The target is a probable thymidylate kinase from Archaea, or possibly one domain of it.

Target sequence: MFIVFEGIDGSGKTTQSGLLAKKLNAFWTCEPSNSSVGKLIREILSGKIKVDDKTLALLFAADRVEHTKLIKEELKRRDVVCDRYLYSSIAYQSIAGVDEDFIKSINRYALKPDVVFLLIVDIETALKRVKTKDIFEKKDFLEKVQNKYLELAEEYNFIVIDTTKKSINEIHKEILEYLKEYNKVYKL

Starting nanobody, numbered sequentially along the chain: QVQLVESGGGSVQAGGSLRLSCAASGNTDLLLNMGWFRQAPGKEREGVAALPYGGTKKYYADSVKGRFTVSLDNAKNTVYLQMNSLKPEDTALYYCAATEEAMFEGLLEPEKWQYWGQGTQVTVSA

In silico complex, binder last:
Amino acid sequence: MFIVFEGIDGSGKTTQSGLLAKKLNAFWTCEPSNSSVGKLIREILSGKIKVDDKTLALLFAADRVEHTKLIKEELKRRDVVCDRYLYSSIAYQSIAGVDEDFIKSINRYALKPDVVFLLIVDIETALKRVKTKDIFEKKDFLEKVQNKYLELAEEYNFIVIDTTKKSINEIHKEILEYLKEYNKVYKL
Amino acid sequence: QVQLVESGGGSVQAGGSLRLSCAASGNTDLLLNMGWFRQAPGKEREGVAALPYGGTKKYYADSVKGRFTVSLDNAKNTVYLQMNSLKPEDTALYYCAATEEAMFEGLLEPEKWQYWGQGTQVTVSA
Repeated sequence: MFIVFEGIDGSGKTTQSGLLAKKLNAFWTCEPSNSSVGKLIREILSGKIKVDDKTLALLFAADRVEHTKLIKEELKRRDVVCDRYLYSSIAYQSIAGVDEDFIKSINRYALKPDVVFLLIVDIETALKRVKTKDIFEKKDFLEKVQNKYLELAEEYNFIVIDTTKKSINEIHKEILEYLKEYNKVYKL
Repeated sequence: QVQLVESGGGSVQAGGSLRLSCAASGNTDLLLNMGWFRQAPGKEREGVAALPYGGTKKYYADSVKGRFTVSLDNAKNTVYLQMNSLKPEDTALYYCAATEEAMFEGLLEPEKWQYWGQGTQVTVSA
């Protein structure tokens, strides 16, 4: 089973994807991946390297092509839980001004997840968790990104979980309950 | 609280092998990573090998790659370090560590780890 976690930084997606991967004894991975392309993306995101927004979108797509090969290999042996995938590119890069149809087209080799969990969070709470320096500009951007994620949730039938006033354990148990329901419907 | 208990340390001649083990007990449900660190006399504690739960990528210090193998038994909350082709430079106090920090980078940096064992001495003679 290929399970994807999406959400803005500070939503708890990395912690929750890790806890789920541990529970399922699944392969736990993320994007940007640990490939050479993924390392370049991290340097761009940190501000060490500046590129055009379309270049960044293409780099994410290229990283995803190679990462999808690894995901397909691991799926032969076990479940895969991925922290960020295609929908991060759509949500972040479209709000950054890249045409959404372009983003979808360059990512047409992406694997379709069985389940996508969208973790949403109050923007102020997310900013405190990630200790962001330039909160006003990042606040407006992140608010738009989370609204875009909610649009994608309707389009692609994500399971939406609000994390704002819930403990790590409460969210983890909620995720497990949704997976039990998914397995009853799709494994019969 | 998480409690970490190491075993398997000892003395060996250069070229020899040792296997360390470390069991985590207590409130382990939120642990996401386990690993091994070491401290030689007069030196800072350094990362040796680490891995997250869920069987993802293993992380090694450059000085031990190809000689040491880390593994994790999720059901037993037990991390192992197989140390082969030991050198005198591997002589140190070896610490088991565990953390609830969710991370894909920096696993060998000691400041990000929450729980530590008492350490087990490894001595490699020439």

All structures and binding effects here are model predictions, and experiments might show something different.

## Round 1

The binder edits T56→I/M103→L/F104→H made the modelled interface deteriorate sharply. In CDR3, F104 had lain against target T14, W28, T29, C30 and D83. The smaller, polar histidine hydrogen-bonded to D83 but kept only W28 and C30 of the others. Binder E105 stopped packing against target R42, I56 in CDR2 only grazed target F27, and position 103 stayed marginal. No single edit could be blamed, and the starting design remained the incumbent.

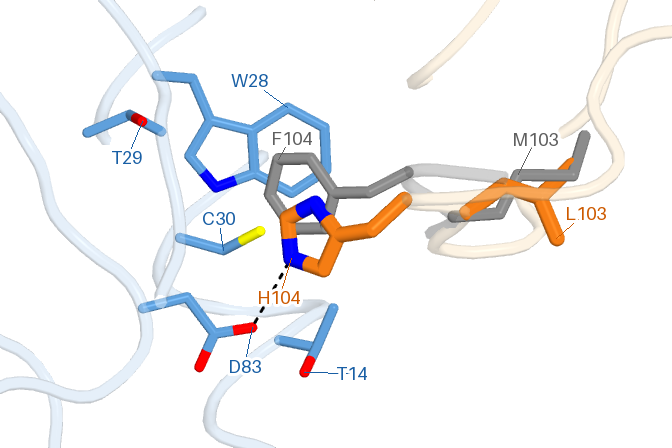
F104→H and M103→L near target T14, W28, T29, C30 and D83, with old side chains gray, new ones orange and target residues blue. These views use one predicted model apiece and draw its polar contacts as dashes; some don't hold up in repeat predictions, and the text doesn't count them.

## Round 2

With T28→W/D29→Q/G54→H/F104→G, the modelled interface deteriorated badly, and the binder could not be placed reliably. In the incumbent, T28 and D29 of CDR1 made backbone hydrogen bonds to target K22, while G54 of CDR2 sat close to target A21, A26, F27, W28 and R78. Crowding at 54 and loss of the ring at 104 were both plausible causes.

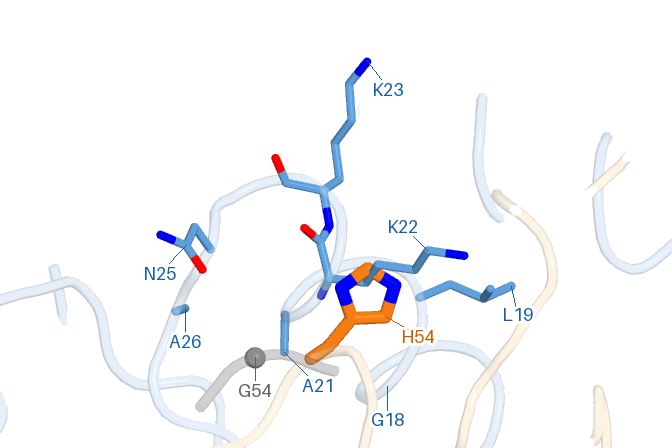
G54→H laid onto the incumbent's pose, near target A21, K22, N25 and A26.

## Round 3

L31→Y/L32→F/P52→G/F104→S brought a large deterioration, leaving no dependable model of the complex. Binder L31 had made a backbone hydrogen bond to target K22, L32 had rested against helical G18 and L19, and P52 against W28. The edits added bulk beside the target helix while removing rings that covered W28, and either change could have spoiled the fit.

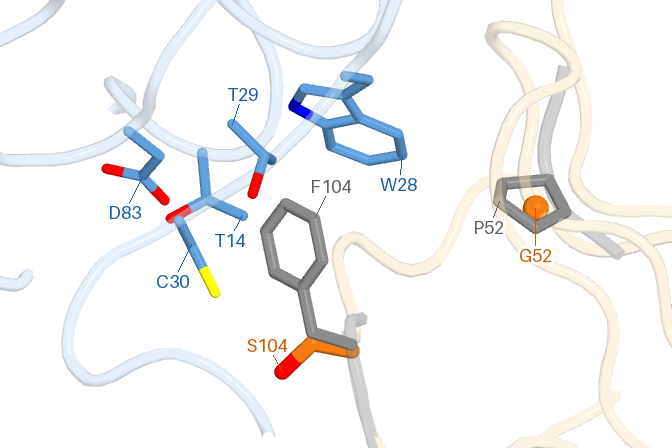
F104→S and P52→G superimposed on the incumbent's pose, with target T14, W28, T29, C30 and D83.

## Round 4

K57→E left the modelled interface essentially unchanged. This CDR2 position only brushed the target loop residue N34, whichever charge it carried, although nearby binder Y59 gained a hydrogen bond to N34. Charge seemed to matter little at this edge of the site, and the edit was not kept.

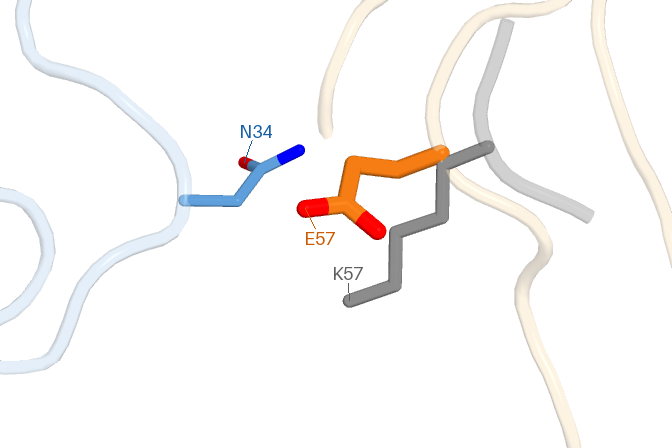
K57→E beside target N34.

## Round 5

The modelled interface deteriorated severely under D29→E/L30→M/L31→Y/F104→L, with no trustworthy placement of the binder. The CDR1 edits altered the stretch that held target K22 through its backbone and met L19 through binder L30. At 104, leucine preserved hydrophobicity but lacked a flat ring. These effects could not be separated.

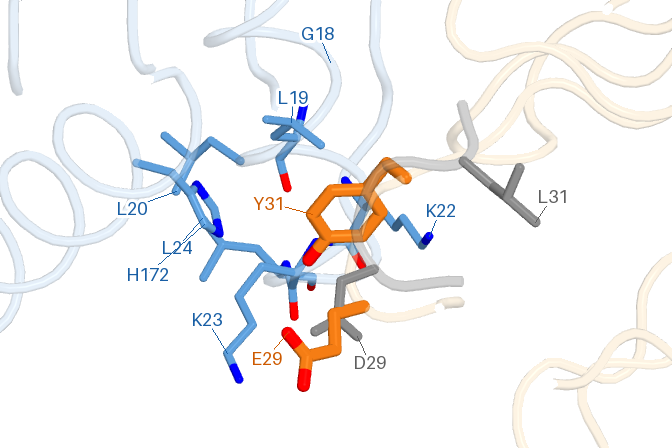
L31→Y and D29→E overlaid on the incumbent's pose, near target G18, L19, K22 and K23.

## Round 6

G55→I/T56→I/A102→V caused a steep deterioration, and the binding pose became uncertain. Binder G55 had skimmed target A26 and F27, T56 had leaned on F27, and A102 of CDR3 had fitted against helical T14 and T15. Branched side chains may have been too large where glycine or alanine had sufficed, though neither was tested alone.

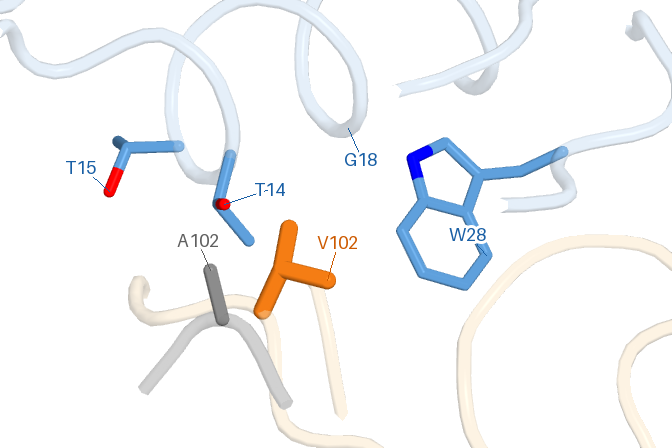
A102→V with target T14, T15, G18 and W28.

## Round 7

After L30→F/L31→Y/G54→A, the modelled interface deteriorated heavily and no pose was credible. Position 104 was untouched this time, so changes in CDR1 and CDR2 were enough to unsettle the complex. Aromatic rings may have crowded the target helix at L19 and K22, or even a methyl group may have been too much at binder position 54.

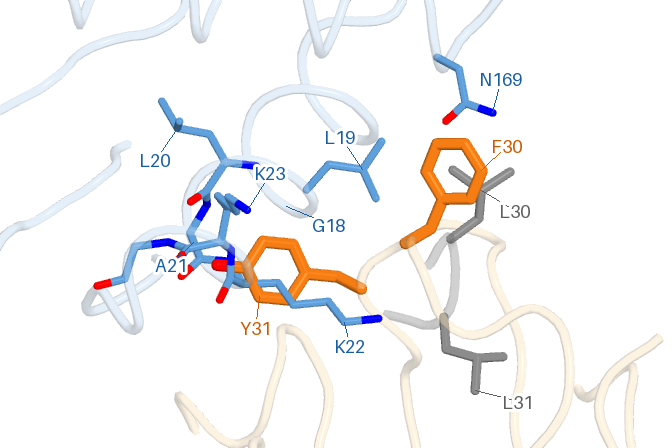
L31→Y and L30→F placed on the incumbent's pose, beside target G18, L19, K22 and K23.

## Round 8

On its own, A102→G produced a large deterioration. Glycine made a backbone hydrogen bond to target T15 but gave up alanine's packing against T14 and T15. Other contacts went too: binder P52 with target W28, F104 with T29, and E105's packing with R42. The methyl group probably helped seat CDR3, and glycine's flexibility may have loosened the loop further.

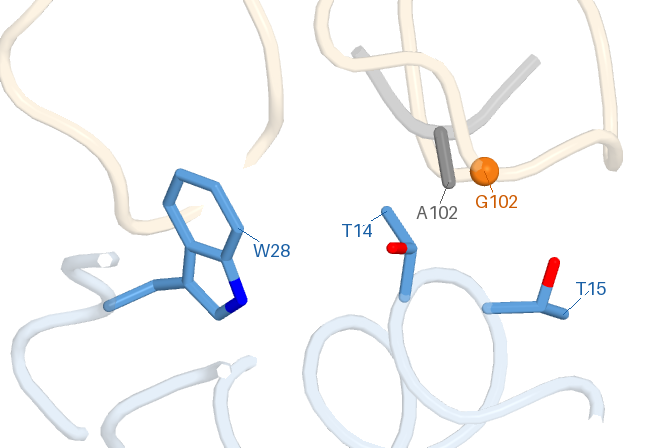
A102→G next to target T14, T15 and W28.

## Round 9

K57→E/M103→L/F104→H/P110→L improved the modelled interface and became the incumbent. H104 gave up target T14 and T29, but lay against W28, C30 and D83 and hydrogen-bonded to D83. Binder A102 traded target T15 for W28, and Y59 again bonded to N34. E57 and L103 touched the target only lightly, while position 110 in CDR3 had no lasting contact before or after.

The edits at 103 and 104 had also appeared in round 1, so their effect evidently depended on the accompanying changes. The contacts did not explain the reversal.

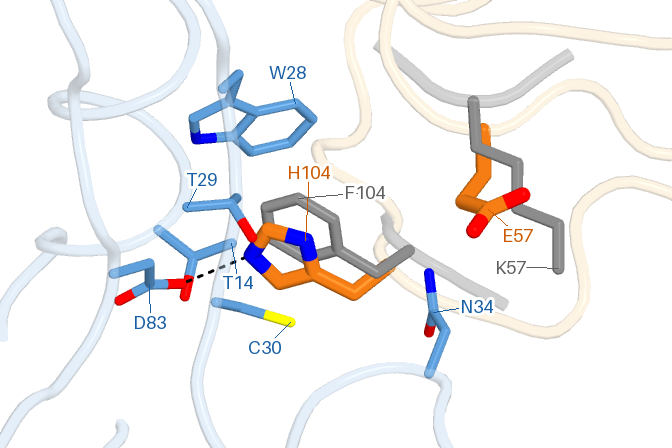
F104→H and K57→E with target T14, W28, T29, C30, N34 and D83.

## Round 10

With N33→A/T56→I/Y59→F the modelled interface improved, and all three edits were carried forward. T56 had only skirted target F27 and W28 in the incumbent, whereas isoleucine settled against F27 and E74, plausibly because it offered more nonpolar surface. Binder G54 exchanged a backbone hydrogen bond to target R78 for a backbone-to-backbone one with the strand residue W28, and framework N74 gained a bond to target N25.

F59 lacked the hydroxyl to bond with target N34, and position 33 in CDR1 stayed clear of the target. The gain belonged to the set, especially as I56 had featured in the setbacks of rounds 1 and 6.

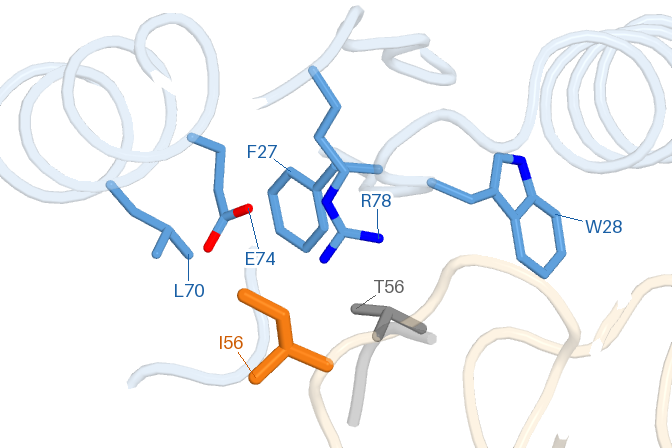
T56→I among target F27, W28, L70, E74 and R78.

## Round 11

D29→N/Y53→N/G55→K made the modelled interface deteriorate, and the incumbent stood. Binder N29 kept the backbone bond to target K22, N53 still touched K22, and K55 gained packing against W28. However, framework N74 lost its hydrogen bonds to target N25 and the K22 backbone. That loss may have outweighed the new contact, as might removing a negative charge and a ring beside the lysine.

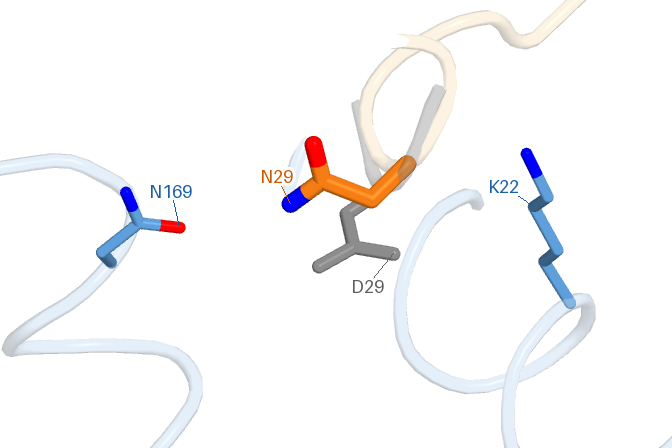
D29→N near target K22 and N169.

## Round 12

The modelled interface deteriorated on the single reversion H104→F, which was discarded. Phenylalanine recovered contact with target T14 and T29 but could not hydrogen-bond to D83. In this background histidine was therefore preferred despite touching less of the target, probably because a partly covered carboxylate benefits from a polar partner.

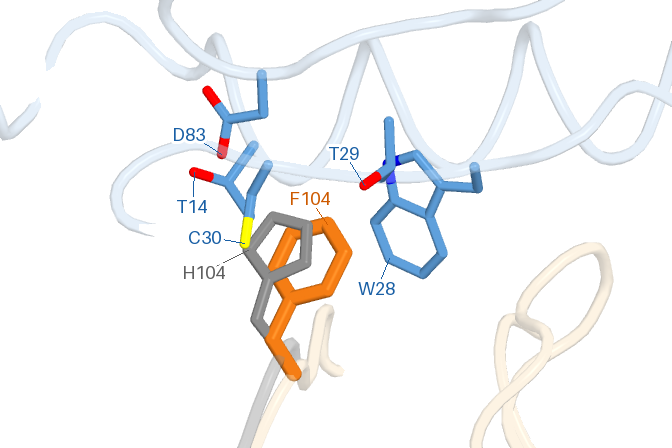
H104→F with target T14, W28, T29, C30 and D83.

## Round 13

L30→F/Y53→N/G54→P/L103→P led to a drastic deterioration, with the binder's position unresolved. In the incumbent, L30 met target L19, Y53 met K22, and G54 bonded backbone to backbone with W28. Proline lacks an amide hydrogen and restricts the backbone, so it may have broken that pairing or distorted CDR3 beside H104. The other edits could also have contributed.

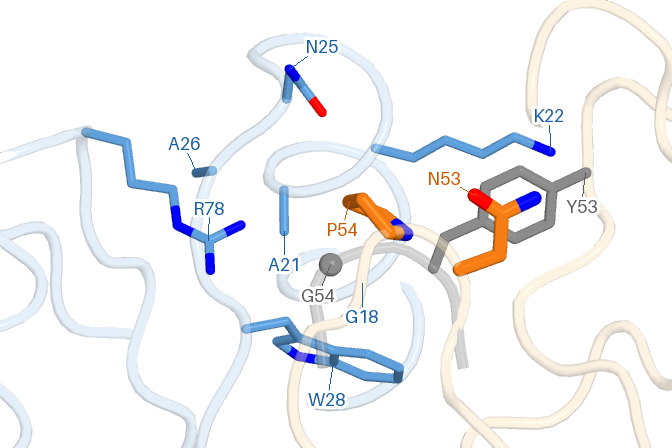
G54→P and Y53→N near target A21, K22, A26, W28 and R78.

## Round 14

Under G55→S/I56→T/E57→Q/H104→F, the modelled interface deteriorated. Binder S55 stayed on the fringe of target W28, and Q57 preserved the hydrogen bond and packing that E57 now had with N34. T56 kept target F27 but lost E74, while F104 again swapped the D83 bond for broader packing. Given round 12, that last edit might have been enough to explain the decline.

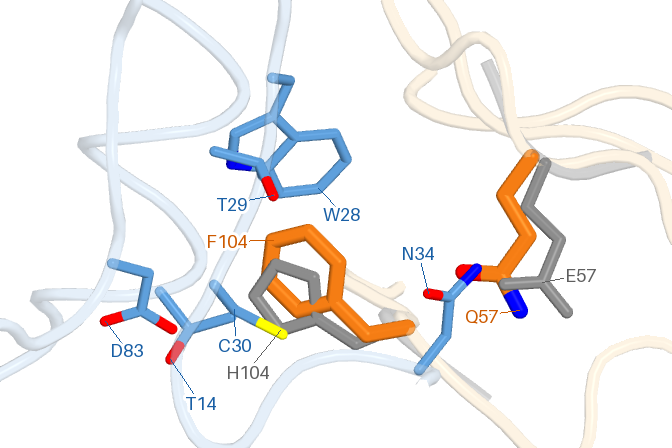
H104→F and E57→Q with target W28, C30, N34 and D83.

## Round 15

L32→V/I56→T/A102→G deteriorated the modelled interface greatly, and no convincing pose emerged. Each edit shortened a side chain that had touched the target: L32 at G18 and L19, I56 at F27 and E74, and A102 at T14 and W28. A102→G was a likely contributor, having been very costly alone in round 8.

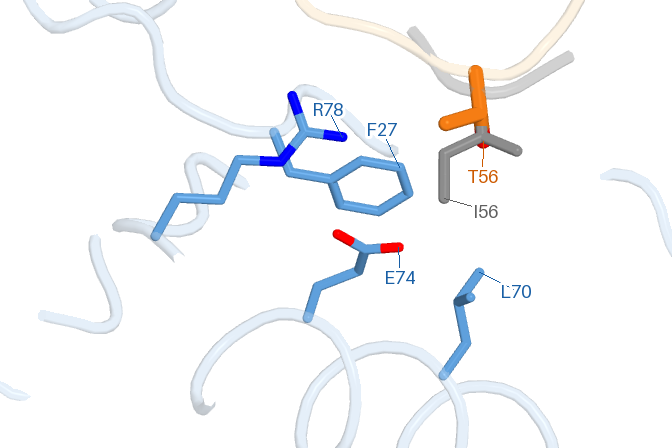
I56→T beside target F27, L70, E74 and R78.

## Round 16

L31→I improved the modelled interface and was kept. Isoleucine retained the backbone hydrogen bond to target K22, while binder D29 lost its own bond to K22 and E105 lost its salt bridge with target R42. The contacts thus did not account for the gain. Branching next to the backbone may have favored a useful CDR1 shape.

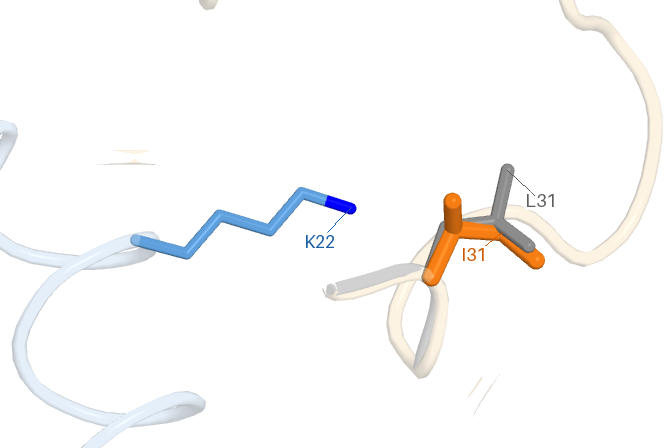
L31→I beside target K22.

## The final design

The round 16 variant was the best overall, with a confidently modelled interface far better than that of the start. It carried L31→I/N33→A/T56→I/K57→E/Y59→F/M103→L/F104→H/P110→L.

Final sequence: QVQLVESGGGSVQAGGSLRLSCAASGNTDLILAMGWFRQAPGKEREGVAALPYGGIEKFYADSVKGRFTVSLDNAKNTVYLQMNSLKPEDTALYYCAATEEALHEGLLELEKWQYWGQGTQVTVSA

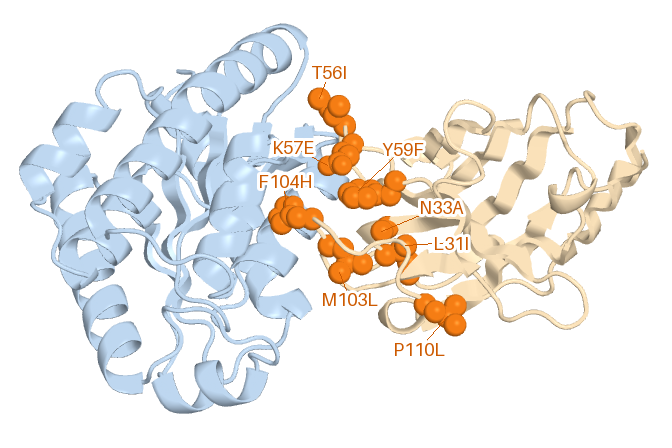
The whole final complex, with the target pale blue, the binder pale orange and side chains that differ from the start as orange spheres.

## What the target wants

The predictions favor a binder that spans the target helix from T14 to K22 and the strand from F27 to C30. In CDR3, they favor alanine at 102 against target T14 and W28, and, in the final background, histidine at 104 to cover W28 and C30 while bonding to D83. These choices and isoleucine at 31 have the support of single edits.

In CDR1, the favored pattern is aliphatic: L30 and L32 against target L19, with the backbones of T28 and I31 bonding to K22. In CDR2, it is P52 against target W28, Y53 against K22, glycine at 54 pairing with the W28 backbone, and nonpolar I56 against F27, L70 and E74. Polar side chains suit the edges, where binder E57 bonds to target N34 and framework N74 to N25 and the K22 backbone. The salt bridge to target R42 appeared dispensable.

The predictions most clearly disfavor glycine at 102. Aromatic residues at 30 to 32, any replacement of G54, and non-aromatic residues at 104 also look best avoided, although each was tried only alongside other edits.